The target is a SnoaL-like domain-containing protein from Lentilactobacillus.

Target sequence: MSEKEQTINQYFQLSDQASKSQAALHSIIELFADDAEIFGATGETCAGTKAITNFFTDFFNRNVKLKHLCHVFMADNHYKAEWAVSGQKKTGDLFALHGYDTYEFDSTNHIKYLKVTIAN

Starting nanobody, numbered sequentially along the chain: QVQLVESGGGLVQAGGSLRLSCAVSGRTFNILPMGWFRQAPGKEREFVATIYKTKGTKLYADSVKGRFTISRDTAKNMVFLQMNSLKIEDTALYYCAVDKLEPDDDDDDYEVIGYWGQGTQVTVSS

A model of the two together, with the target as the first chain:
């Protein structure tokens, strides 16, 4: 398993813990380059450590429980992940989503680009 | 197994300095943050400082900001706490701690598990 595939798998493993662990939340943020960009599924865009920190902090604070399955693969010279998640928001609402991520990495093996797409 | 051994504690006068060290051995892959906690008699254990592996981001408790500095030697799996301008209220048993991403026994999931040392005593006198 490549170092980049290990990073993506770790991202999903930490995502299941970040609503209840500050160590997990901050470890997710540490996976991203200082100048990274995230393009979220609902049109949100984040650039740089401050925005990415706020993005993940807000997301995990809205949720009490998350459980991801993921499959990391290569296509079109990019690392990608197909994922499915079930979750419960702090409001009590349950949800489930299916989607795809596209990743780019910098020379120090940090995530520099993440695009999230919800599948139908 | 992960093993943690703290050292560098002792008796020091207020205003003085101490440097704590922690050696981490055993199965050290998937260690995420490393840090220091402390516990004074009759009080709950409290966070002091944490340093993250990948970028070395440092976090401090407000009570120690500007006085304490955390650092790590990733190659040797060591973490350090430089304590300056020590106050009587810094008296406590100081614990080294690491968080590690471990497989869950119930299924193929992962979880963050904390590991602790036995601690090193710091006593600050007037």
């Amino acid at each position: 398993m490549s170092e980049k595939e290990q990073t993506i798998n770790q991202y999903f493993q930490l995502s299941d813990q970040a609503s209840k662990s500050q160590a997990a939340l901050h470890s997710i943020i540490e996976l991203f380059a200082d100048d990274a960009e995230i393009f979220g599924a609902t049109g949100e865009t984040c650039a740089g450590t401050k925005a990415i920190t706020n993005f993940f902090t807000d997301f995990f604070n809205r949720n009490v429980k998350l459980k991801h399955l993921c499959h990391v693969f290569m296509a079109d010279n990019h690392y990608k992940a197909e994922w499915a998640v079930s979750g419960q928001k702090k409001t009590g609402d349950l949800f489930a989503l299916h989607g795809y991520d596209t990743y780019e990495f910098d020379s120090t093996n940090h995530i520099k680009y993440l695009k999230v797409t919800i599948a139908n | 197994q992960v093993q943690l051994v703290e050292s560098g504690g002792g008796l020091v006068q207020a205003g003085g300095s101490l440097r704590l060290s922690c050696a981490v051995s055993g199965r050290t892959f998937n260690i995420l943050p490393m840090g220091w906690f402390r516990q004074a008699p009759g009080k709950e254990r409290e966070f002091v400082a944490t340093i993250y592996k990948t970028k070395g981001t440092k976090l401090y408790a407000d009570s120690v900001k500007g006085r304490f500095t955390i650092s790590r030697d990733t190659a040797k799996n060591m973490v350090f706490l430089q304590m300056n301008s020590l106050k009587i209220e810094d008296t406590a048993l100081y614990y080294c701690a690491v968080d590690k991403l471990e497989p869950d026994d119930d299924d193929d999931d992962y979880e963050v598990i904390g590991y602790w040392g036995q601690g090193t005593q710091v006593t600050v006198s007037s």

Nothing here was measured: every structure and every effect on binding is a computed prediction.

The first step changes threonine 54 to isoleucine and leucine 59 to tryptophan, both in CDR2, and the pair outperforms the starting design in silico. Thr54 only grazed the target's Glu30 and His110, whereas Ile54 packs against Glu30 and Leu31 and hydrogen-bonds to Glu30 through its backbone. Trp59 rests on target His26, which the leucine hardly reached, and the binder's Val112 gains contact with target Ser21. Fuller packing probably helps, though neither change can be credited alone. This variant becomes the current lead.

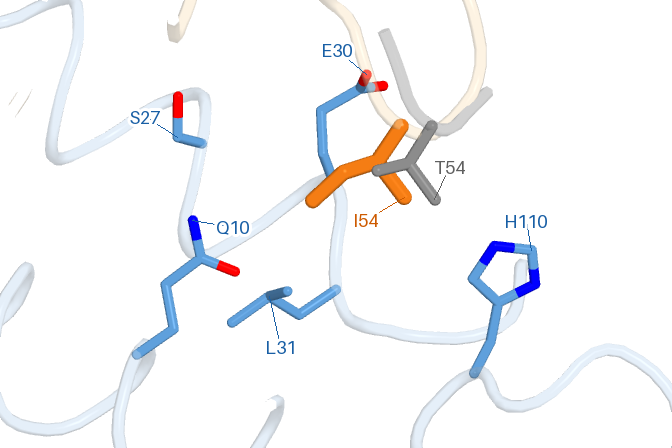
Threonine 54 to isoleucine near target Glu30 and Leu31, with the old side chain gray, the new one orange and target residues blue. Only one of the repeated predictions is pictured each time, with dashes for its possible hydrogen bonds; the text goes by what most predictions agree on, which may be fewer bonds.

The next step changes glycine 56 to serine and tryptophan 59 to arginine in CDR2, with aspartate 109 to asparagine and tyrosine 110 to glutamate in CDR3. It ranks far lower and yields no reliable binding pose. In the lead, Gly56 makes a backbone hydrogen bond to target Glu30, Trp59 covers His26, Asp109 forms a salt bridge with Lys67, and Tyr110 packs on Gln13 while its backbone bonds to Gln17. Losing two aromatic rings and a charge pair could all contribute.

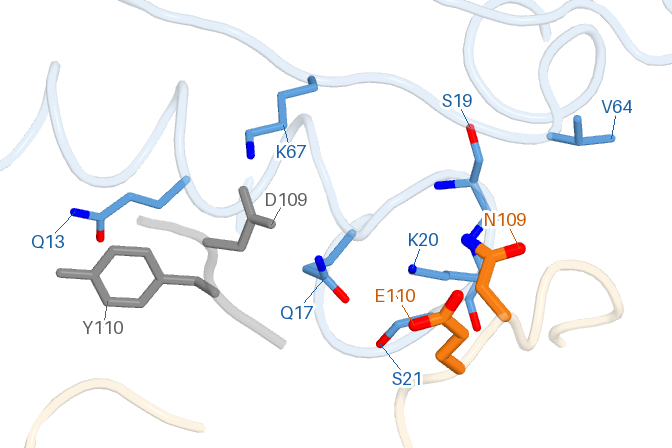
Tyrosine 110 to glutamate and aspartate 109 to asparagine, overlaid on the earlier pose near target Gln13, Gln17 and Lys67.

Leucine 101 to asparagine, in CDR3, is computed to be strongly unfavorable. Leu101 lies against the target's helical Leu14, and with asparagine the complex cannot be modelled with confidence. A polar amide is presumably a poor partner for that hydrocarbon surface.

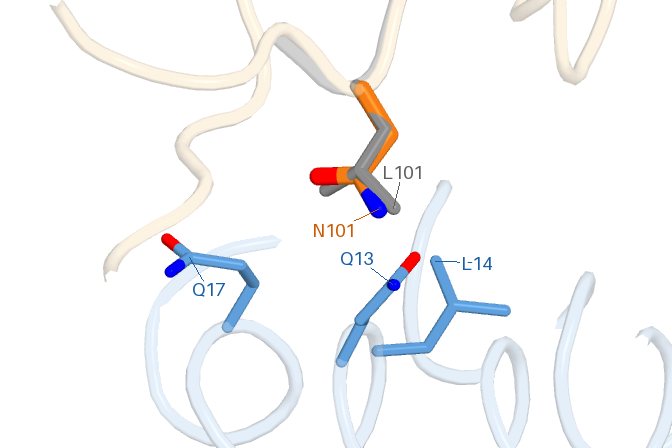
Leucine 101 to asparagine beside target Gln13, Leu14 and Gln17.

Isoleucine 54 to leucine in CDR2 is then combined with aspartate 109 to glutamate, tyrosine 110 to glycine and valine 112 to methionine in CDR3. The variant underperforms by a wide margin in silico, and its placement is uncertain. Three changes retain their chemical character but alter the shapes presented to target Leu31, Lys67 and Gln17, while glycine removes the ring on Gln13. Their separate costs are unknown.

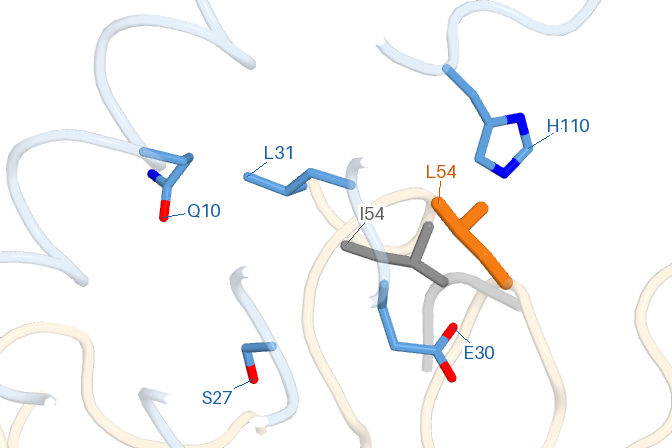
Isoleucine 54 to leucine near target Glu30, Leu31 and His110.

With aspartate 99 to phenylalanine, in CDR3, the design ranks about the same, so the lead is kept. Either side chain packs on target Ala23, although the binder's Gly56 loses its backbone bond to Glu30. A nonpolar ring might seem the better match for alanine, but it brings no net predicted gain here.

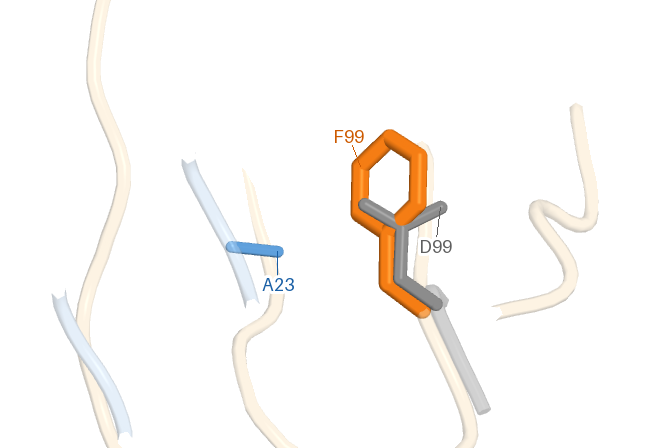
Aspartate 99 to phenylalanine beside target Ala23.

Threonine 57 to glycine in CDR2, together with proline 103 to aspartate in CDR3, is expected to reduce affinity sharply. No dependable pose emerges. Glycine lacks the hydroxyl that Thr57 offers target Glu30. Pro103 has no lasting target contact, but its rigid ring may help shape the loop.

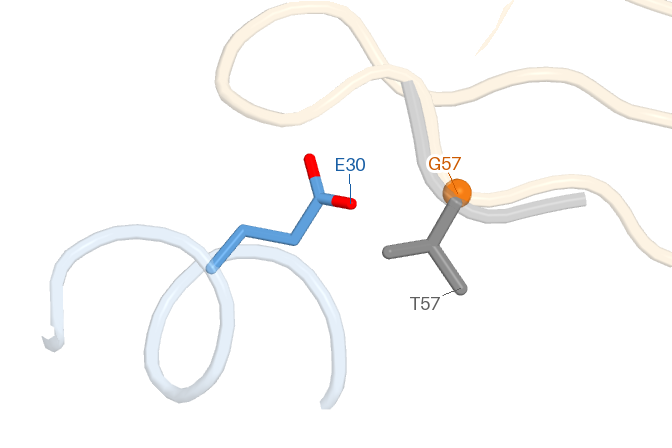
Threonine 57 to glycine beside target Glu30.

Changing lysine 55 to arginine in CDR2 and aspartate 99 to leucine in CDR3 ranks far lower, leaving the binding mode unresolved. Lys55 packs on target Glu30 and His110, bonds to Glu30 through its backbone, donates a hydrogen bond to the Phe32 backbone and forms a salt bridge with Asp34. Arginine keeps the charge, but its broad tip may fit this network poorly. Leu99, replacing a side chain that meets Ala23, could also contribute.

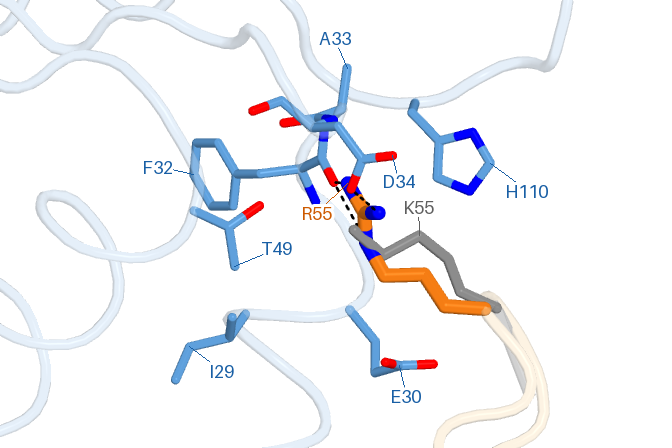
Lysine 55 to arginine among target Glu30, Phe32, Asp34 and His110.

A step pairing threonine 57 to lysine in CDR2 with tyrosine 110 to glycine in CDR3 is computed to be highly unfavorable. The nanobody finds no convincing position. Lysine could in principle pair with target Glu30, but the variant gives up both the threonine hydroxyl there and the tyrosine ring against Gln13.

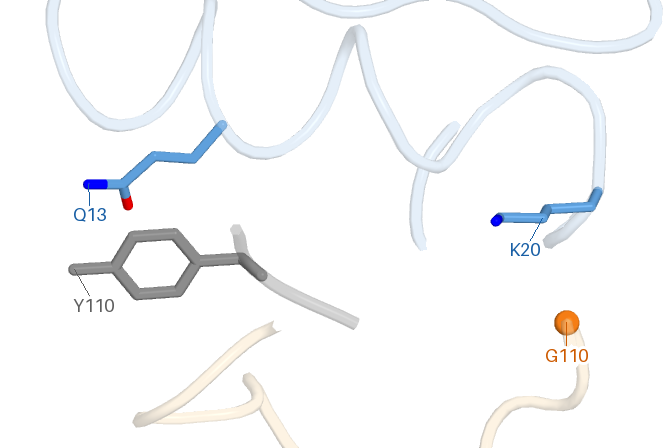
Tyrosine 110 to glycine, overlaid on the earlier pose near target Gln13 and Lys20.

Threonine 57 to glycine, now made alone, underperforms the current lead in silico. A backbone hydrogen bond to target Glu30 replaces the side-chain one, and the binder's Asp108 gains a backbone bond to Lys67. These apparently fall short of compensating. The penalty is milder than with aspartate at 103, suggesting that losing the proline added to the earlier drop.

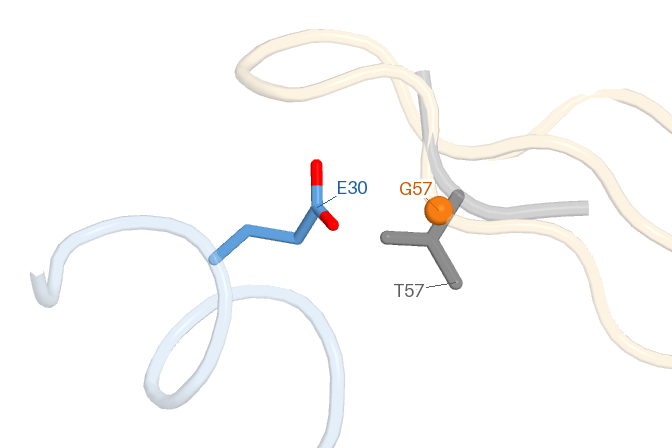
Threonine 57 to glycine next to target Glu30.

Lysine 55 to threonine, in CDR2, is expected to reduce affinity greatly, and no trustworthy complex is obtained. Threonine is uncharged and probably too short to reach the target's Asp34 and Phe32 backbone. This single change shows how heavily the predicted interface depends on the lysine.

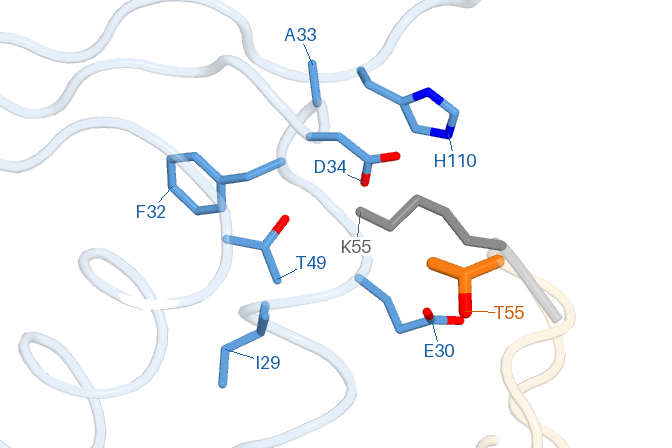
Lysine 55 to threonine, overlaid on the earlier pose near target Glu30, Phe32 and Asp34.

Lysine 100 to leucine, in CDR3, ranks higher and is carried into the current lead. Neither residue touches the target consistently, so contacts do not explain the gain. An effect on the loop's own conformation is possible.

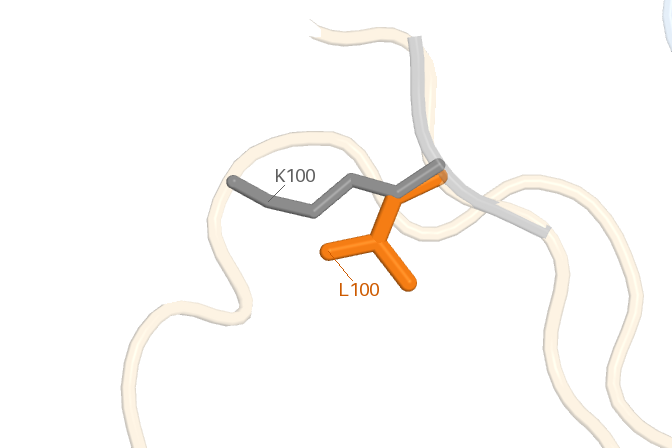
Lysine 100 to leucine, with no target residue close enough to be drawn.

The following step brings together phenylalanine 29 to serine and proline 33 to glycine in CDR1, threonine 57 to glycine in CDR2, and aspartate 99 to phenylalanine in CDR3. It is computed to be strongly favorable, and all four changes enter the current lead. Binder position 29 stays clear of the target, and Gly33 gives up the proline's contact with target Ala23, which Phe99 still meets. Gly57 bonds to Glu30 through its backbone, while Trp59 now also reaches Ile29 and Thr53. In an earlier lead, Gly57 alone was unfavorable and Phe99 neutral, so the gain seems to depend on the CDR1 changes or on the combination. Smaller residues may let the loops settle more closely.

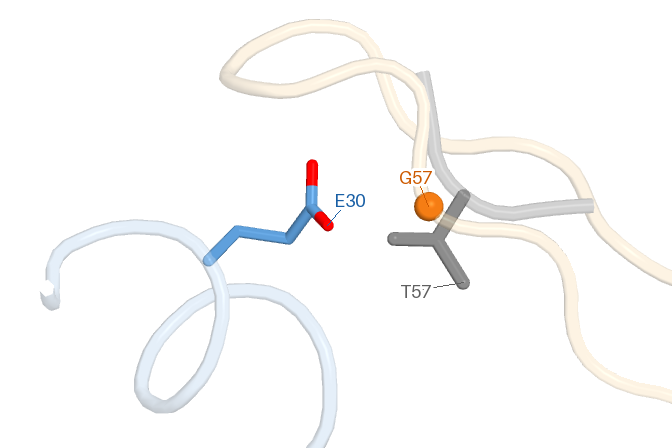
Threonine 57 to glycine alongside target Glu30.

Next come isoleucine 54 to glycine and glycine 57 to serine in CDR2, with phenylalanine 99 to valine and valine 112 to alanine in CDR3. This set ranks far below the lead. Gly54 loses target Leu31 and only brushes Glu30. Ala112 keeps a backbone bond to Gln17 but sheds the valine's packing on Gln17, Ser21 and Ala24, and Trp59 leaves Ile29. Ser57 still bonds to Glu30, and Val99 still meets Ala23, now joined by the binder's Leu32. With these hydrogen bonds in place, lost packing is the likely cost.

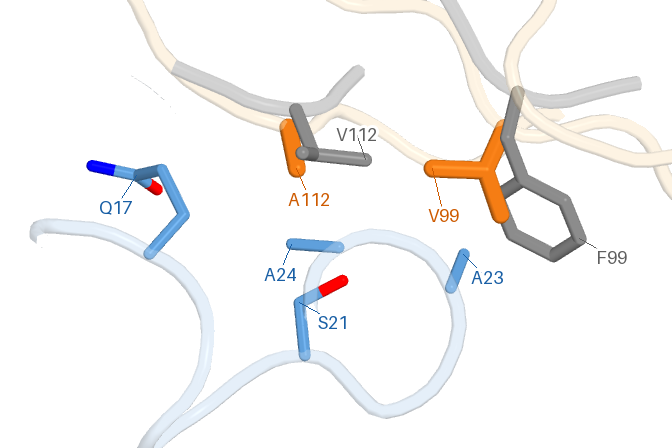
Valine 112 to alanine and phenylalanine 99 to valine near target Gln17, Ser21, Ala23 and Ala24.

Leucine 32 to proline in CDR1, isoleucine 54 to valine and tryptophan 59 to isoleucine in CDR2, and valine 112 to alanine in CDR3 together underperform severely in silico. The pose becomes uncertain. All four changes shrink a packing side chain, including Leu32, which in the lead rests on target Leu14, so the surfaces plausibly no longer fill against each other.

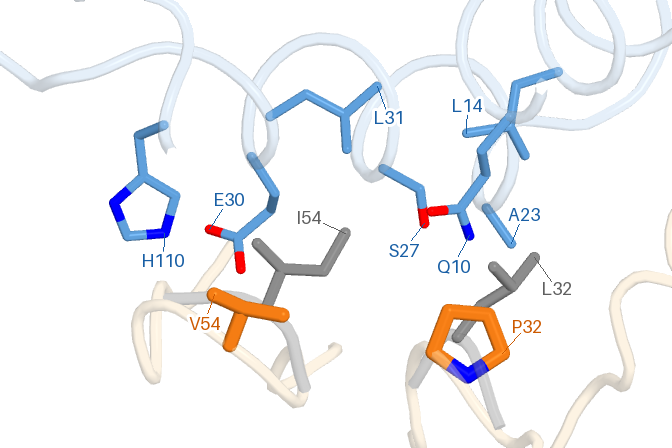
Isoleucine 54 to valine and leucine 32 to proline, overlaid on the earlier pose near target Leu14, Glu30 and Leu31.

Glycine 57 to arginine in CDR2, with tyrosine 110 to isoleucine in CDR3, is computed to be unfavorable. Arg57 keeps the backbone bond to target Glu30 and adds salt bridges with Glu30 and Asp34, packing, and hydrogen bonds to Thr49 and the Ile29 and Phe32 backbones. Ile110 preserves the contacts with Gln13 and Gln17. However, the binder's Lys55 loses its bond to Phe32. Arginine may compete with that lysine, or isoleucine may pack less well than tyrosine. A richer set of contacts need not improve a design.

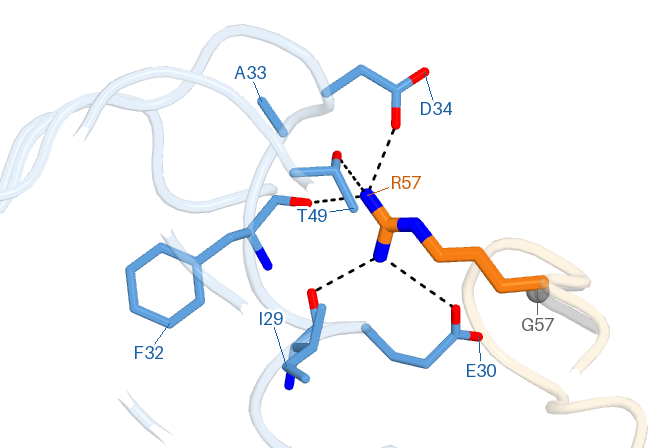
Glycine 57 to arginine among target Ile29, Glu30, Phe32, Asp34 and Thr49.

Tyrosine 52 to lysine, in CDR2, is expected to reduce affinity steeply. Tyr52 lies across Ala23, His26 and Glu30 on a target helix and hydrogen-bonds to His26, whereas the lysine variant has no well-defined pose. A flexible cation apparently cannot replace the flat ring, even beside a glutamate.

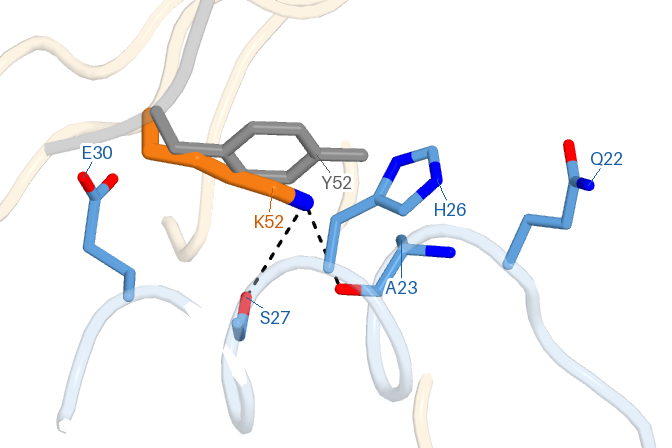
Tyrosine 52 to lysine near target Ala23, His26 and Glu30.

Within CDR2, isoleucine 54 to valine plus glycine 57 to proline ranks far lower, with no credible docking. Valine offers less surface to target Leu31. Proline constrains the turn and lacks the backbone NH that could bond to Glu30. Either may be responsible.

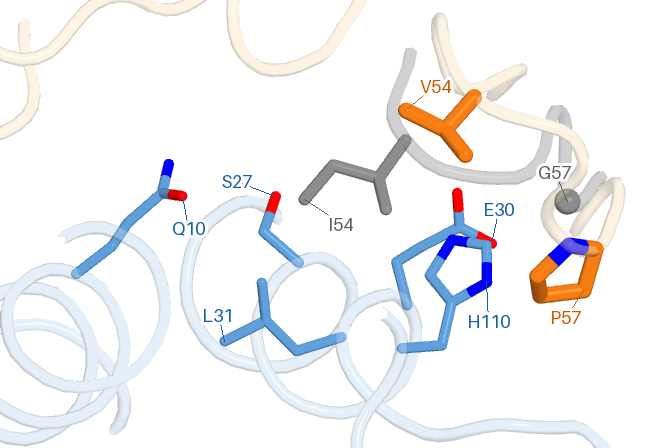
Isoleucine 54 to valine and glycine 57 to proline, overlaid on the earlier pose near target Glu30 and Leu31.

Another step changes leucine 32 to phenylalanine in CDR1, glycine 56 to lysine in CDR2, and tyrosine 110 to histidine and valine 112 to isoleucine in CDR3. It falls far behind in silico and cannot be placed reliably. Added bulk may crowd target Leu14, Glu30 or Gln17, and histidine presents a smaller ring to Gln13, but the effects cannot be separated.

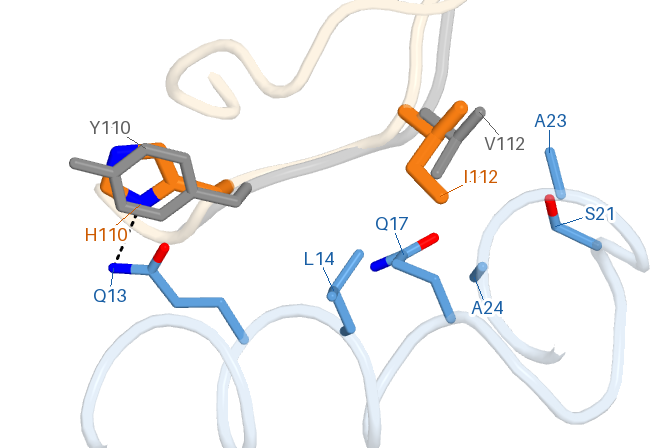
Valine 112 to isoleucine and tyrosine 110 to histidine near target Gln13, Gln17, Ser21 and Ala24.

The best design is therefore the lead carrying Ser29, Gly33, Ile54, Gly57, Trp59, Phe99 and Leu100. It ranks far above the start and has a confidently predicted interface.

Final sequence: QVQLVESGGGLVQAGGSLRLSCAVSGRTSNILGMGWFRQAPGKEREFVATIYKIKGGKWYADSVKGRFTISRDTAKNMVFLQMNSLKIEDTALYYCAVFLLEPDDDDDDYEVIGYWGQGTQVTVSS

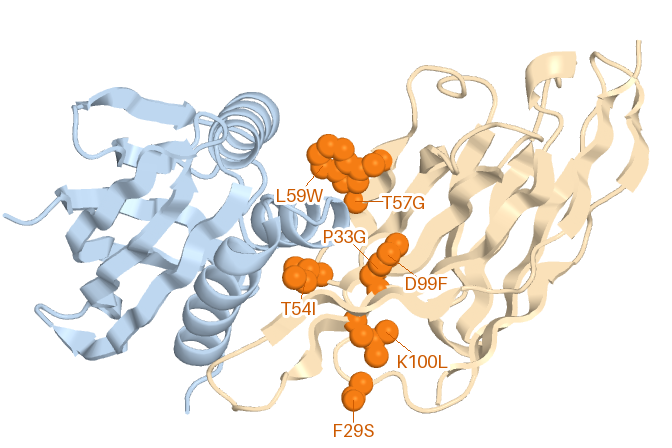
The final complex, with the target pale blue, the binder pale orange and side chains that differ from the start as orange spheres.

The predictions favor a CDR2 that wraps target Glu30 in backbone hydrogen bonds from positions 55 to 57, with Lys55 reaching Asp34 and the Phe32 backbone. Around it they favor aromatic Tyr52 and Trp59 on the His26 helix, and nonpolar Ile54 against Leu31. A second patch sets the binder's Leu32 and Leu101 on target Leu14, Tyr110 on Gln13 and Val112 on Gln17, with Asp109 paired to Lys67. Single changes give the firmest support to Tyr52, Lys55 and Leu101, and also favor Leu100 away from the interface. Gly57 and Phe99 are favored only as a set with Ser29 and Gly33. The predictions argue against shortening Lys55, replacing Tyr52 or Leu101 with a flexible cation or a polar amide respectively, trimming several packing residues at once, and assuming that extra positive charge near Glu30 will help.